Target, a bacterial BrnT family toxin: MVYKGRQITFEEACSTFFDDYAVTIEDIGHYDEQRLLTTGMSKDFRLLTVVWVESNDTFRLITAFEPTKDQQRRYEYAKRNS

Starting nanobody, numbered sequentially along its chain: QVQLVESGGALVQPGGSLRLSCAASGFTIRSAVLRWYRQAPGKEREWVAGMIVSLDFTSYEDSVKGRFTISRDDARNTVYLQMNSLKPEDTAVYYCNVRRLNTYWGQGTQVTVSS

Predicted structure:
Amino acid sequence: MVYKGRQITFEEACSTFFDDYAVTIEDIGHYDEQRLLTTGMSKDFRLLTVVWVESNDTFRLITAFEPTKDQQRRYEYAKRNS
Amino acid sequence: QVQLVESGGALVQPGGSLRLSCAASGFTIRSAVLRWYRQAPGKEREWVAGMIVSLDFTSYEDSVKGRFTISRDDARNTVYLQMNSLKPEDTAVYYCNVRRLNTYWGQGTQVTVSS
């Protein structure tokens, strides 16, 4: 995946989960599994949205991409209110 | 019901070592992103380290890199924080948490590094 001229690596996507201000919501509309969206600041100082699945015994990273405007606003709001 | 229980905090001398435990119930640690925080008296809580457990993916705050190590025991549903080369500035209450849609915290365990 390329975002702002750079590939989003697995390591960079994972780093978002350690952003103290990261925001997680449900990705509504998937029938077979509950997907979650985490928007957070990466170790490379860019905001990413990461799609992931939690199942009984595993954490599975699906993809990462540039946050939507709504996701970015949600992150900024949560950060201001922390 | 999600619960996290920290243990292992103690009084130790500078240069000493401790291993903290975060025992989880109500969920499987393999599915979680688990974090360690600490709070010294009069200070804000700060992130120390974290683990995406099923991936063995770890990250550490700069001041603890090389001294602290996260590990896990899936059979006991427990995550550990091994703390080596302890310094007085590591004195704090240490908390584990998991953040999904909601955030769940343990009660904390006191670590005191003093002569």

All structures and outcomes here are computed predictions, not laboratory measurements.

## Design 1

What does Gly50Lys + Phe57Pro do in the binder's CDR2?

Prediction: Predicted affinity is far lower, so the starting design remains the current lead. Gly50 grazes target Phe18, while Phe57 rests against target Glu11, Cys14 and Phe18. The variant has no reliable pose; lysine may crowd the interface, and proline may distort the loop.

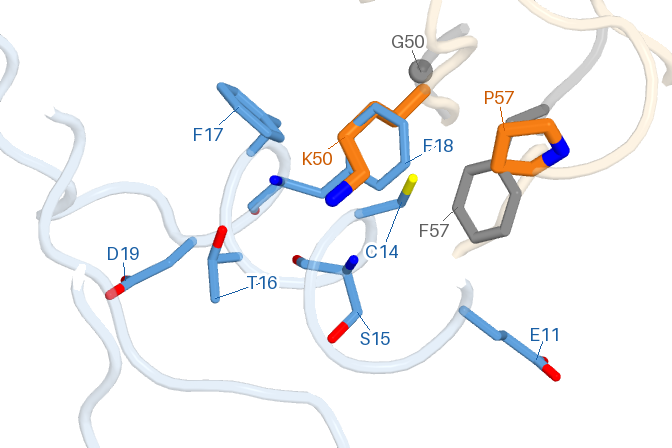
Gly50Lys + Phe57Pro laid onto the earlier pose near target Glu11, Cys14 and Phe18, with old side chains gray, new ones orange and target residues blue. Only one of the repeated predictions is pictured each time, with dashes for its possible hydrogen bonds; some don't hold up in repeat predictions, and the text doesn't count them.

## Design 2

How does Met51Phe + Arg100Leu compare?

Prediction: It has lower predicted affinity. CDR2 position 51 only brushes target Phe18 either way. In CDR3, leucine loses Arg100's salt bridge to target Glu54 and finds no stable partner, the likelier cost.

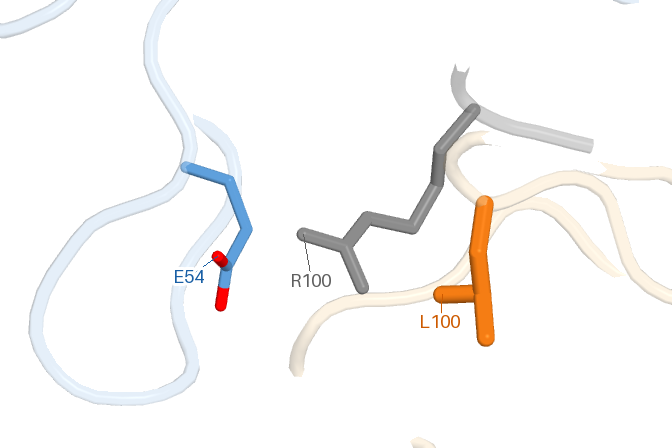
Arg100Leu beside target Glu54.

## Design 3

What follows from Gly50Ser + Ser59Ala in CDR2?

Prediction: Predicted affinity is lower. Ser50 now presses against target Phe18, and Ala59 keeps serine's contact with that ring, but the binder's framework Trp47 loses it. Even a small side chain at 50 may disturb this packing.

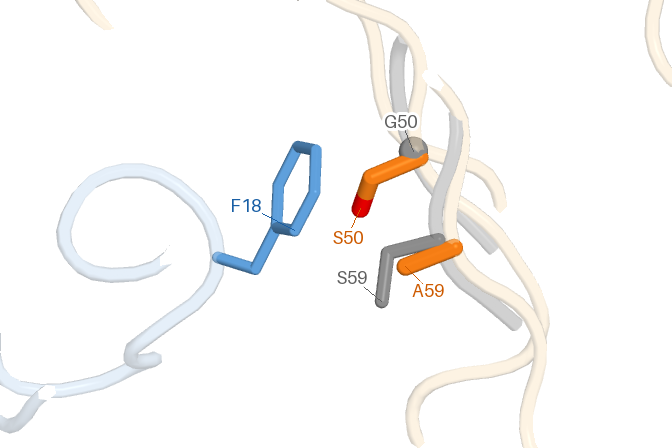
Gly50Ser + Ser59Ala around target Phe18.

## Design 4

How does Arg30Tyr + Ser54Lys fare?

Prediction: The pair gives lower predicted affinity. In CDR1, tyrosine still touches target Asp57 but cannot form arginine's salt bridge. In CDR2, lysine packs against target Phe59 but trades serine's hydrogen bond to that residue's backbone for one to target Thr58. Either loss could matter.

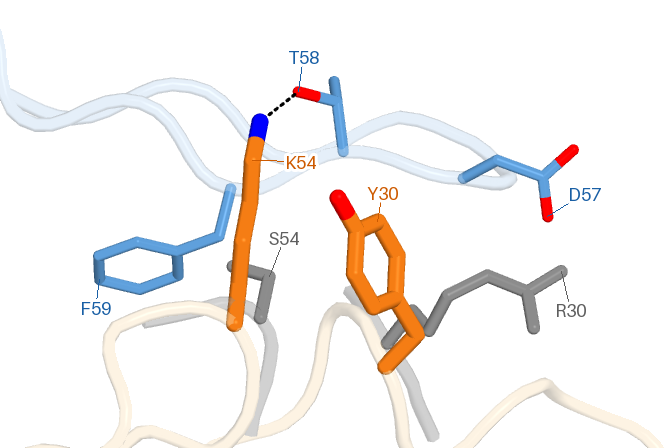
Arg30Tyr + Ser54Lys with target Asp57, Thr58 and Phe59.

## Design 5

What is the effect of Val33Ile + Phe57Leu?

Prediction: Predicted affinity comes out lower. In CDR1, Ile33 keeps target Phe17 and Phe59 but swaps Phe18 for Trp52. Leu57 holds target Cys14 while losing Glu11 and Phe18, suggesting too little reach along this helix.

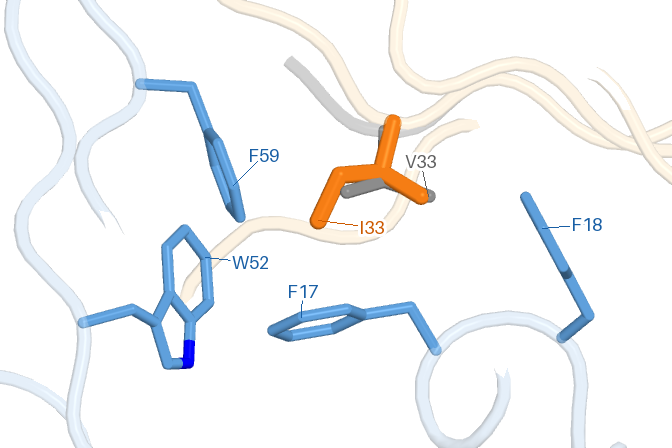
Val33Ile among target Phe17, Phe18, Trp52 and Phe59.

## Design 6

What happens with Leu55Asn + Phe57Ile in CDR2?

Prediction: Predicted affinity is much lower. Leu55 normally lies against target Phe10 and Phe59, and the variant cannot be placed confidently. Polar asparagine probably suits those rings poorly, and isoleucine may cover less of the helix than phenylalanine.

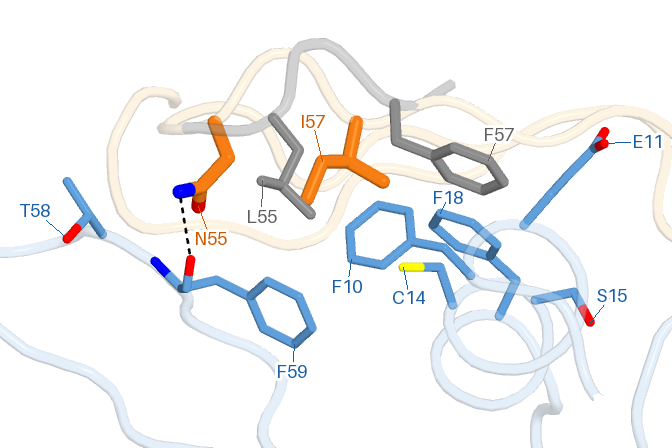
Leu55Asn + Phe57Ile near target Phe10, Cys14, Phe18 and Phe59.

## Design 7

Where does Thr28Gln + Phe57Met leave the binder?

Prediction: With higher predicted affinity, it becomes the current lead. In CDR1, Thr28 only skims target Asn56 and Asp57; glutamine packs against both, with a backbone-to-backbone hydrogen bond to Asn56. Long, flexible Met57 preserves phenylalanine's contacts. Binder Arg100 gains a hydrogen bond to the backbone of target Ser55, though Val33, Trp47 and Leu55 lose some packing. The new loop contacts plausibly help, but neither change is tested alone.

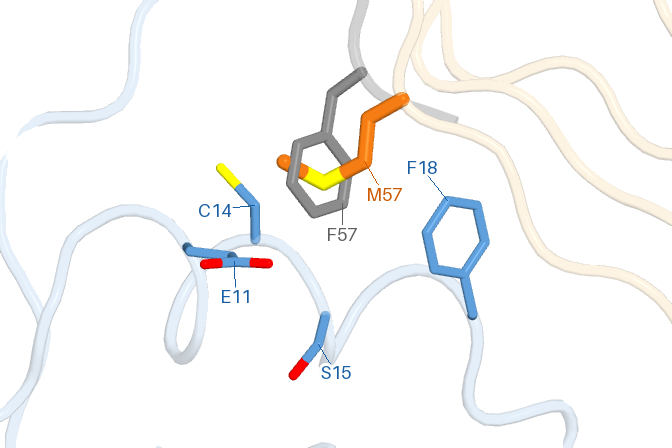
Phe57Met against target Glu11, Cys14 and Phe18.

## Design 8

What does Arg30Leu + Val33Ile do in CDR1?

Prediction: Predicted affinity is lower than the current lead's. Leu30 largely lets go of target Asp57. Ile33 adds target Trp52 and Phe59 to valine's Phe17 contact, but binder Arg35 loses its hydrogen bond to target Phe17, and Arg99 its polar links to target Asp20. The binder may sit differently.

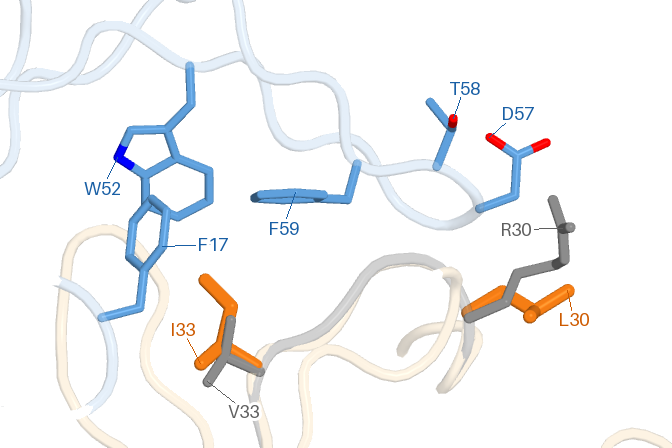
Arg30Leu + Val33Ile near target Phe17, Trp52, Asp57 and Phe59.

## Design 9

How does Ser31Arg + Val33Pro + Leu101Phe perform?

Prediction: Far lower predicted affinity results, with no dependable pose. In the current lead, CDR1's Ser31 hydrogen-bonds to the backbone of target Ser55, Val33 touches target Phe17, and CDR3's Leu101 meets target Ile25, Glu26 and Leu36. Added bulk or proline's backbone constraint could be responsible.

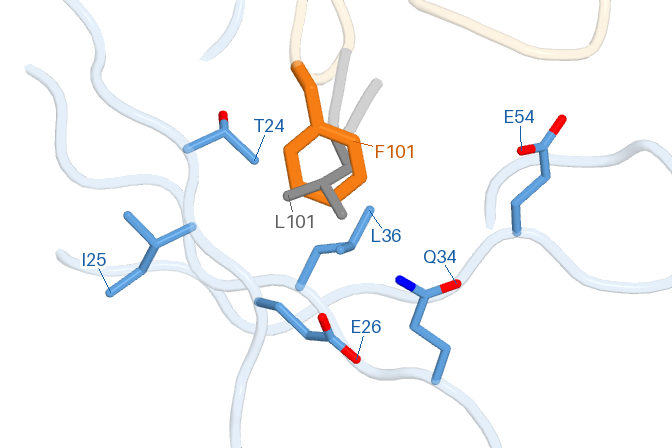
Leu101Phe near target Ile25, Glu26 and Leu36.

## Design 10

What comes of Leu55Tyr + Met57Phe?

Prediction: Predicted affinity is higher, making this the current lead, with Gln28 retained. Leu55 touches only target Phe10, whereas tyrosine also reaches Phe59 and Leu61 and hydrogen-bonds to Leu61's backbone. Its ring and hydroxyl plausibly suit this hydrophobic strand edge. The restored Phe57 meets the same residues as methionine. Binder Arg30 gains a backbone bond to target Phe59, while Gln28 and Ser31 lose their bonds to the target's loop region.

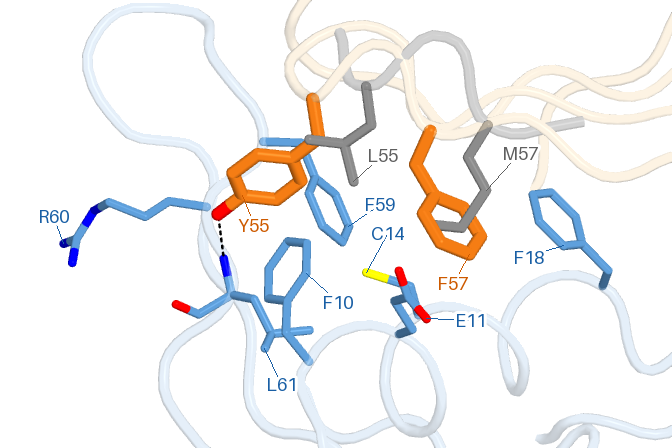
Leu55Tyr + Met57Phe with target Phe10, Cys14, Phe18, Phe59 and Leu61.

## Design 11

What is expected of Gly50Tyr + Arg100Val?

Prediction: Predicted affinity is far lower, and the pose is uncertain. Tyrosine may not fit where glycine skirts target Phe18, and valine cannot maintain arginine's salt bridge to target Glu54.

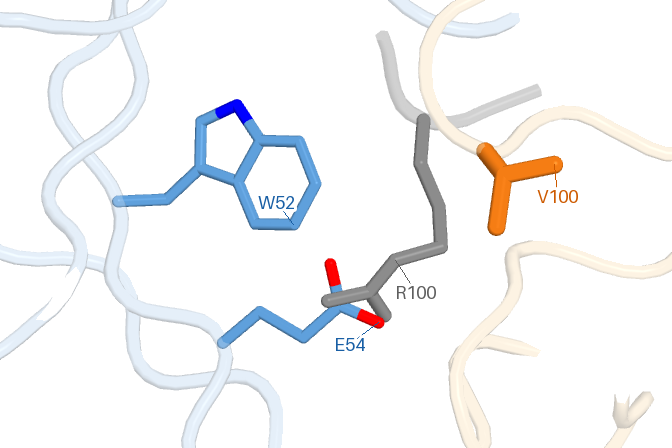
Arg100Val near target Trp52 and Glu54.

## Design 12

How does Gly50Met + Ser59Trp turn out?

Prediction: It has much lower predicted affinity. Met50 packs against target Phe17 and Phe18, and Trp59 extends beyond Phe18 to target Glu11 and Lys43. However, binder Val33 and Phe57 lose Phe18, and Ile52 loses Phe17. The bulk seems to displace existing packing, despite a new salt bridge from binder Arg35 to target Asp20.

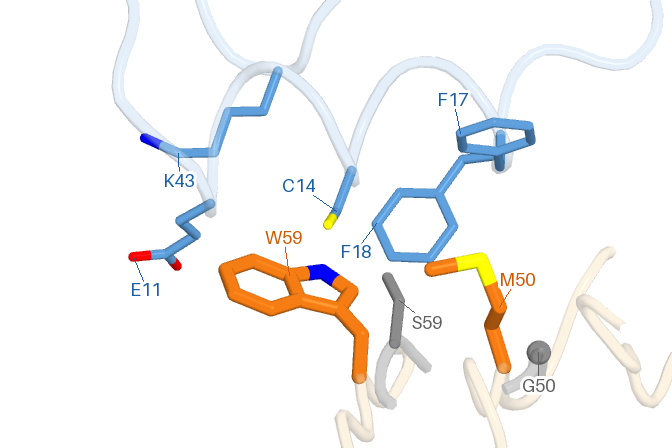
Gly50Met + Ser59Trp near target Glu11, Phe17, Phe18 and Lys43.

## Design 13

What does Ser59Ile + Arg99Lys + Thr103Gln bring?

Prediction: Higher predicted affinity carries all three changes into the current lead. Ile59 adds target Ser15 to serine's Phe18 contact, and binder Ile52 shifts from target Phe17 to Phe18. In CDR3, Lys99 keeps arginine's hydrogen bond to the backbone of target Ala22 but not Asp20. Position 103 has no lasting contact before or after. Better helix packing is a plausible but unisolated cause.

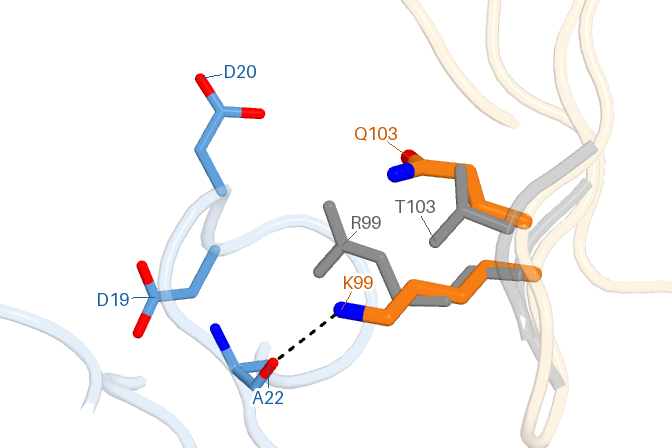
Arg99Lys + Thr103Gln near target Asp20 and Ala22.

## Design 14

What results from Ser31Arg + Ser54Gly?

Prediction: Predicted affinity is far lower. Arg31 gains a backbone bond to target Phe59 but gives up serine's hydrogen bonds to target Glu54 and Asp57. Gly54 loses serine's hold on Phe59, and binder Arg30 and Lys99 also lose hydrogen bonds. The serines probably support a wider polar network.

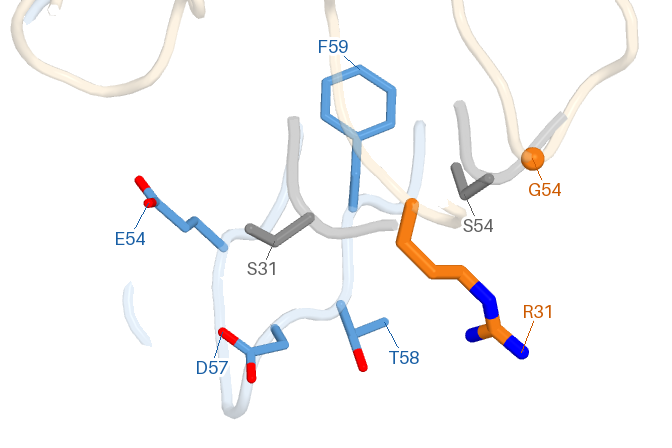
Ser31Arg + Ser54Gly with target Glu54, Asp57, Thr58 and Phe59.

## Design 15

How does Arg35Phe + Tyr55Ile + Ile59Leu compare?

Prediction: The combination has much lower predicted affinity. In CDR1, Phe35 adds target Phe17 to arginine's Phe18 contact, and Leu59 keeps isoleucine's partners. Ile55 retains target Phe10 and Phe59 but loses Arg60 and Leu61, including the hydrogen bond. Binder Arg30 and Ser31 lose hydrogen bonds too, suggesting a looser grip on this strand.

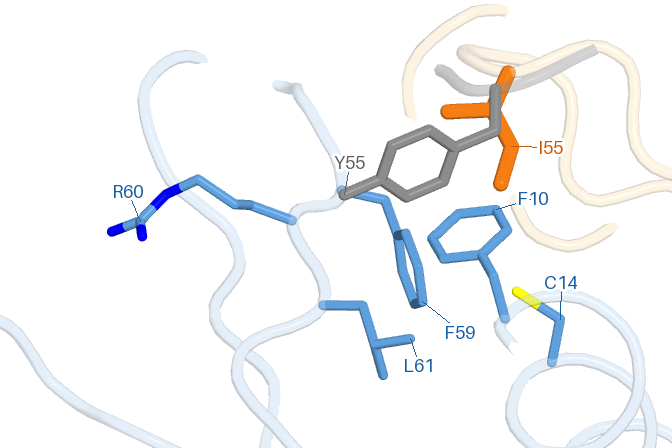
Tyr55Ile near target Phe10, Phe59, Arg60 and Leu61.

## Design 16

What happens with Ser31Arg + Ile52Leu?

Prediction: Predicted affinity is far lower. Arg31 replaces serine's hydrogen bonds with a salt bridge to target Glu54 and bonds to the backbone of Ser55 and Asn56. In CDR2, Leu52 adds target Phe17 to isoleucine's contacts. These gains do not explain the result, but binder Arg30 loses its bonds to target Thr58 and Phe59, perhaps displaced by its larger neighbor.

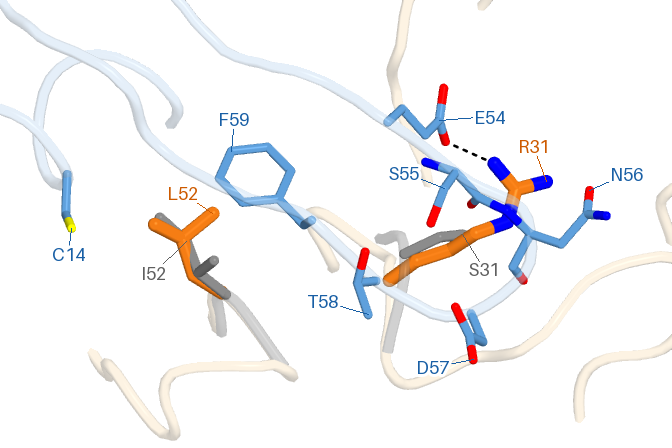
Ser31Arg + Ile52Leu near target Cys14, Glu54, Ser55, Asn56 and Phe59.

## What the predictions favor

Design 13 is the best overall, with a confidently modelled interface and far higher predicted affinity than the start. It carries Thr28Gln + Leu55Tyr + Ser59Ile + Arg99Lys + Thr103Gln.

Final sequence: QVQLVESGGALVQPGGSLRLSCAASGFQIRSAVLRWYRQAPGKEREWVAGMIVSYDFTIYEDSVKGRFTISRDDARNTVYLQMNSLKPEDTAVYYCNVKRLNQYWGQGTQVTVSS

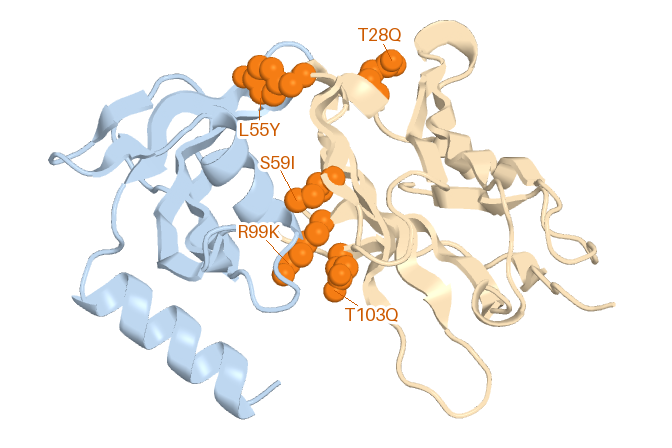
The final complex, with the target pale blue, the binder pale orange and side chains that differ from the start as orange spheres.

Changes always come in groups, so preferences at single positions are inferences. Over the target helix bearing Cys14, Phe17 and Phe18, the predictions favor fitted hydrophobic side chains: binder Val33, Trp47, Ile52, Ile59 and phenylalanine or methionine at 57, with Gly50 leaving room. Binder Tyr55 offers both a ring for target Phe10 and Phe59 and a hydrogen bond to Leu61's backbone.

From target Glu54 to Phe59, the predictions favor polar partners: small serines at binder 31 and 54, Gln28 and Arg30 beside target Asp57, and Arg100 pairing with target Glu54. Binder Tyr37, Lys99 and Leu101 hold target Asp20, Ala22 and the Thr24–Ile25 strand, respectively.

The predictions disfavor designs that enlarge binder position 50, put arginine at 31, replace Val33 or Ser54, remove the charge at 30 or 100, or place leucine, isoleucine or proline at 57. Added contacts tend to go with lower predicted affinity when neighboring residues lose theirs.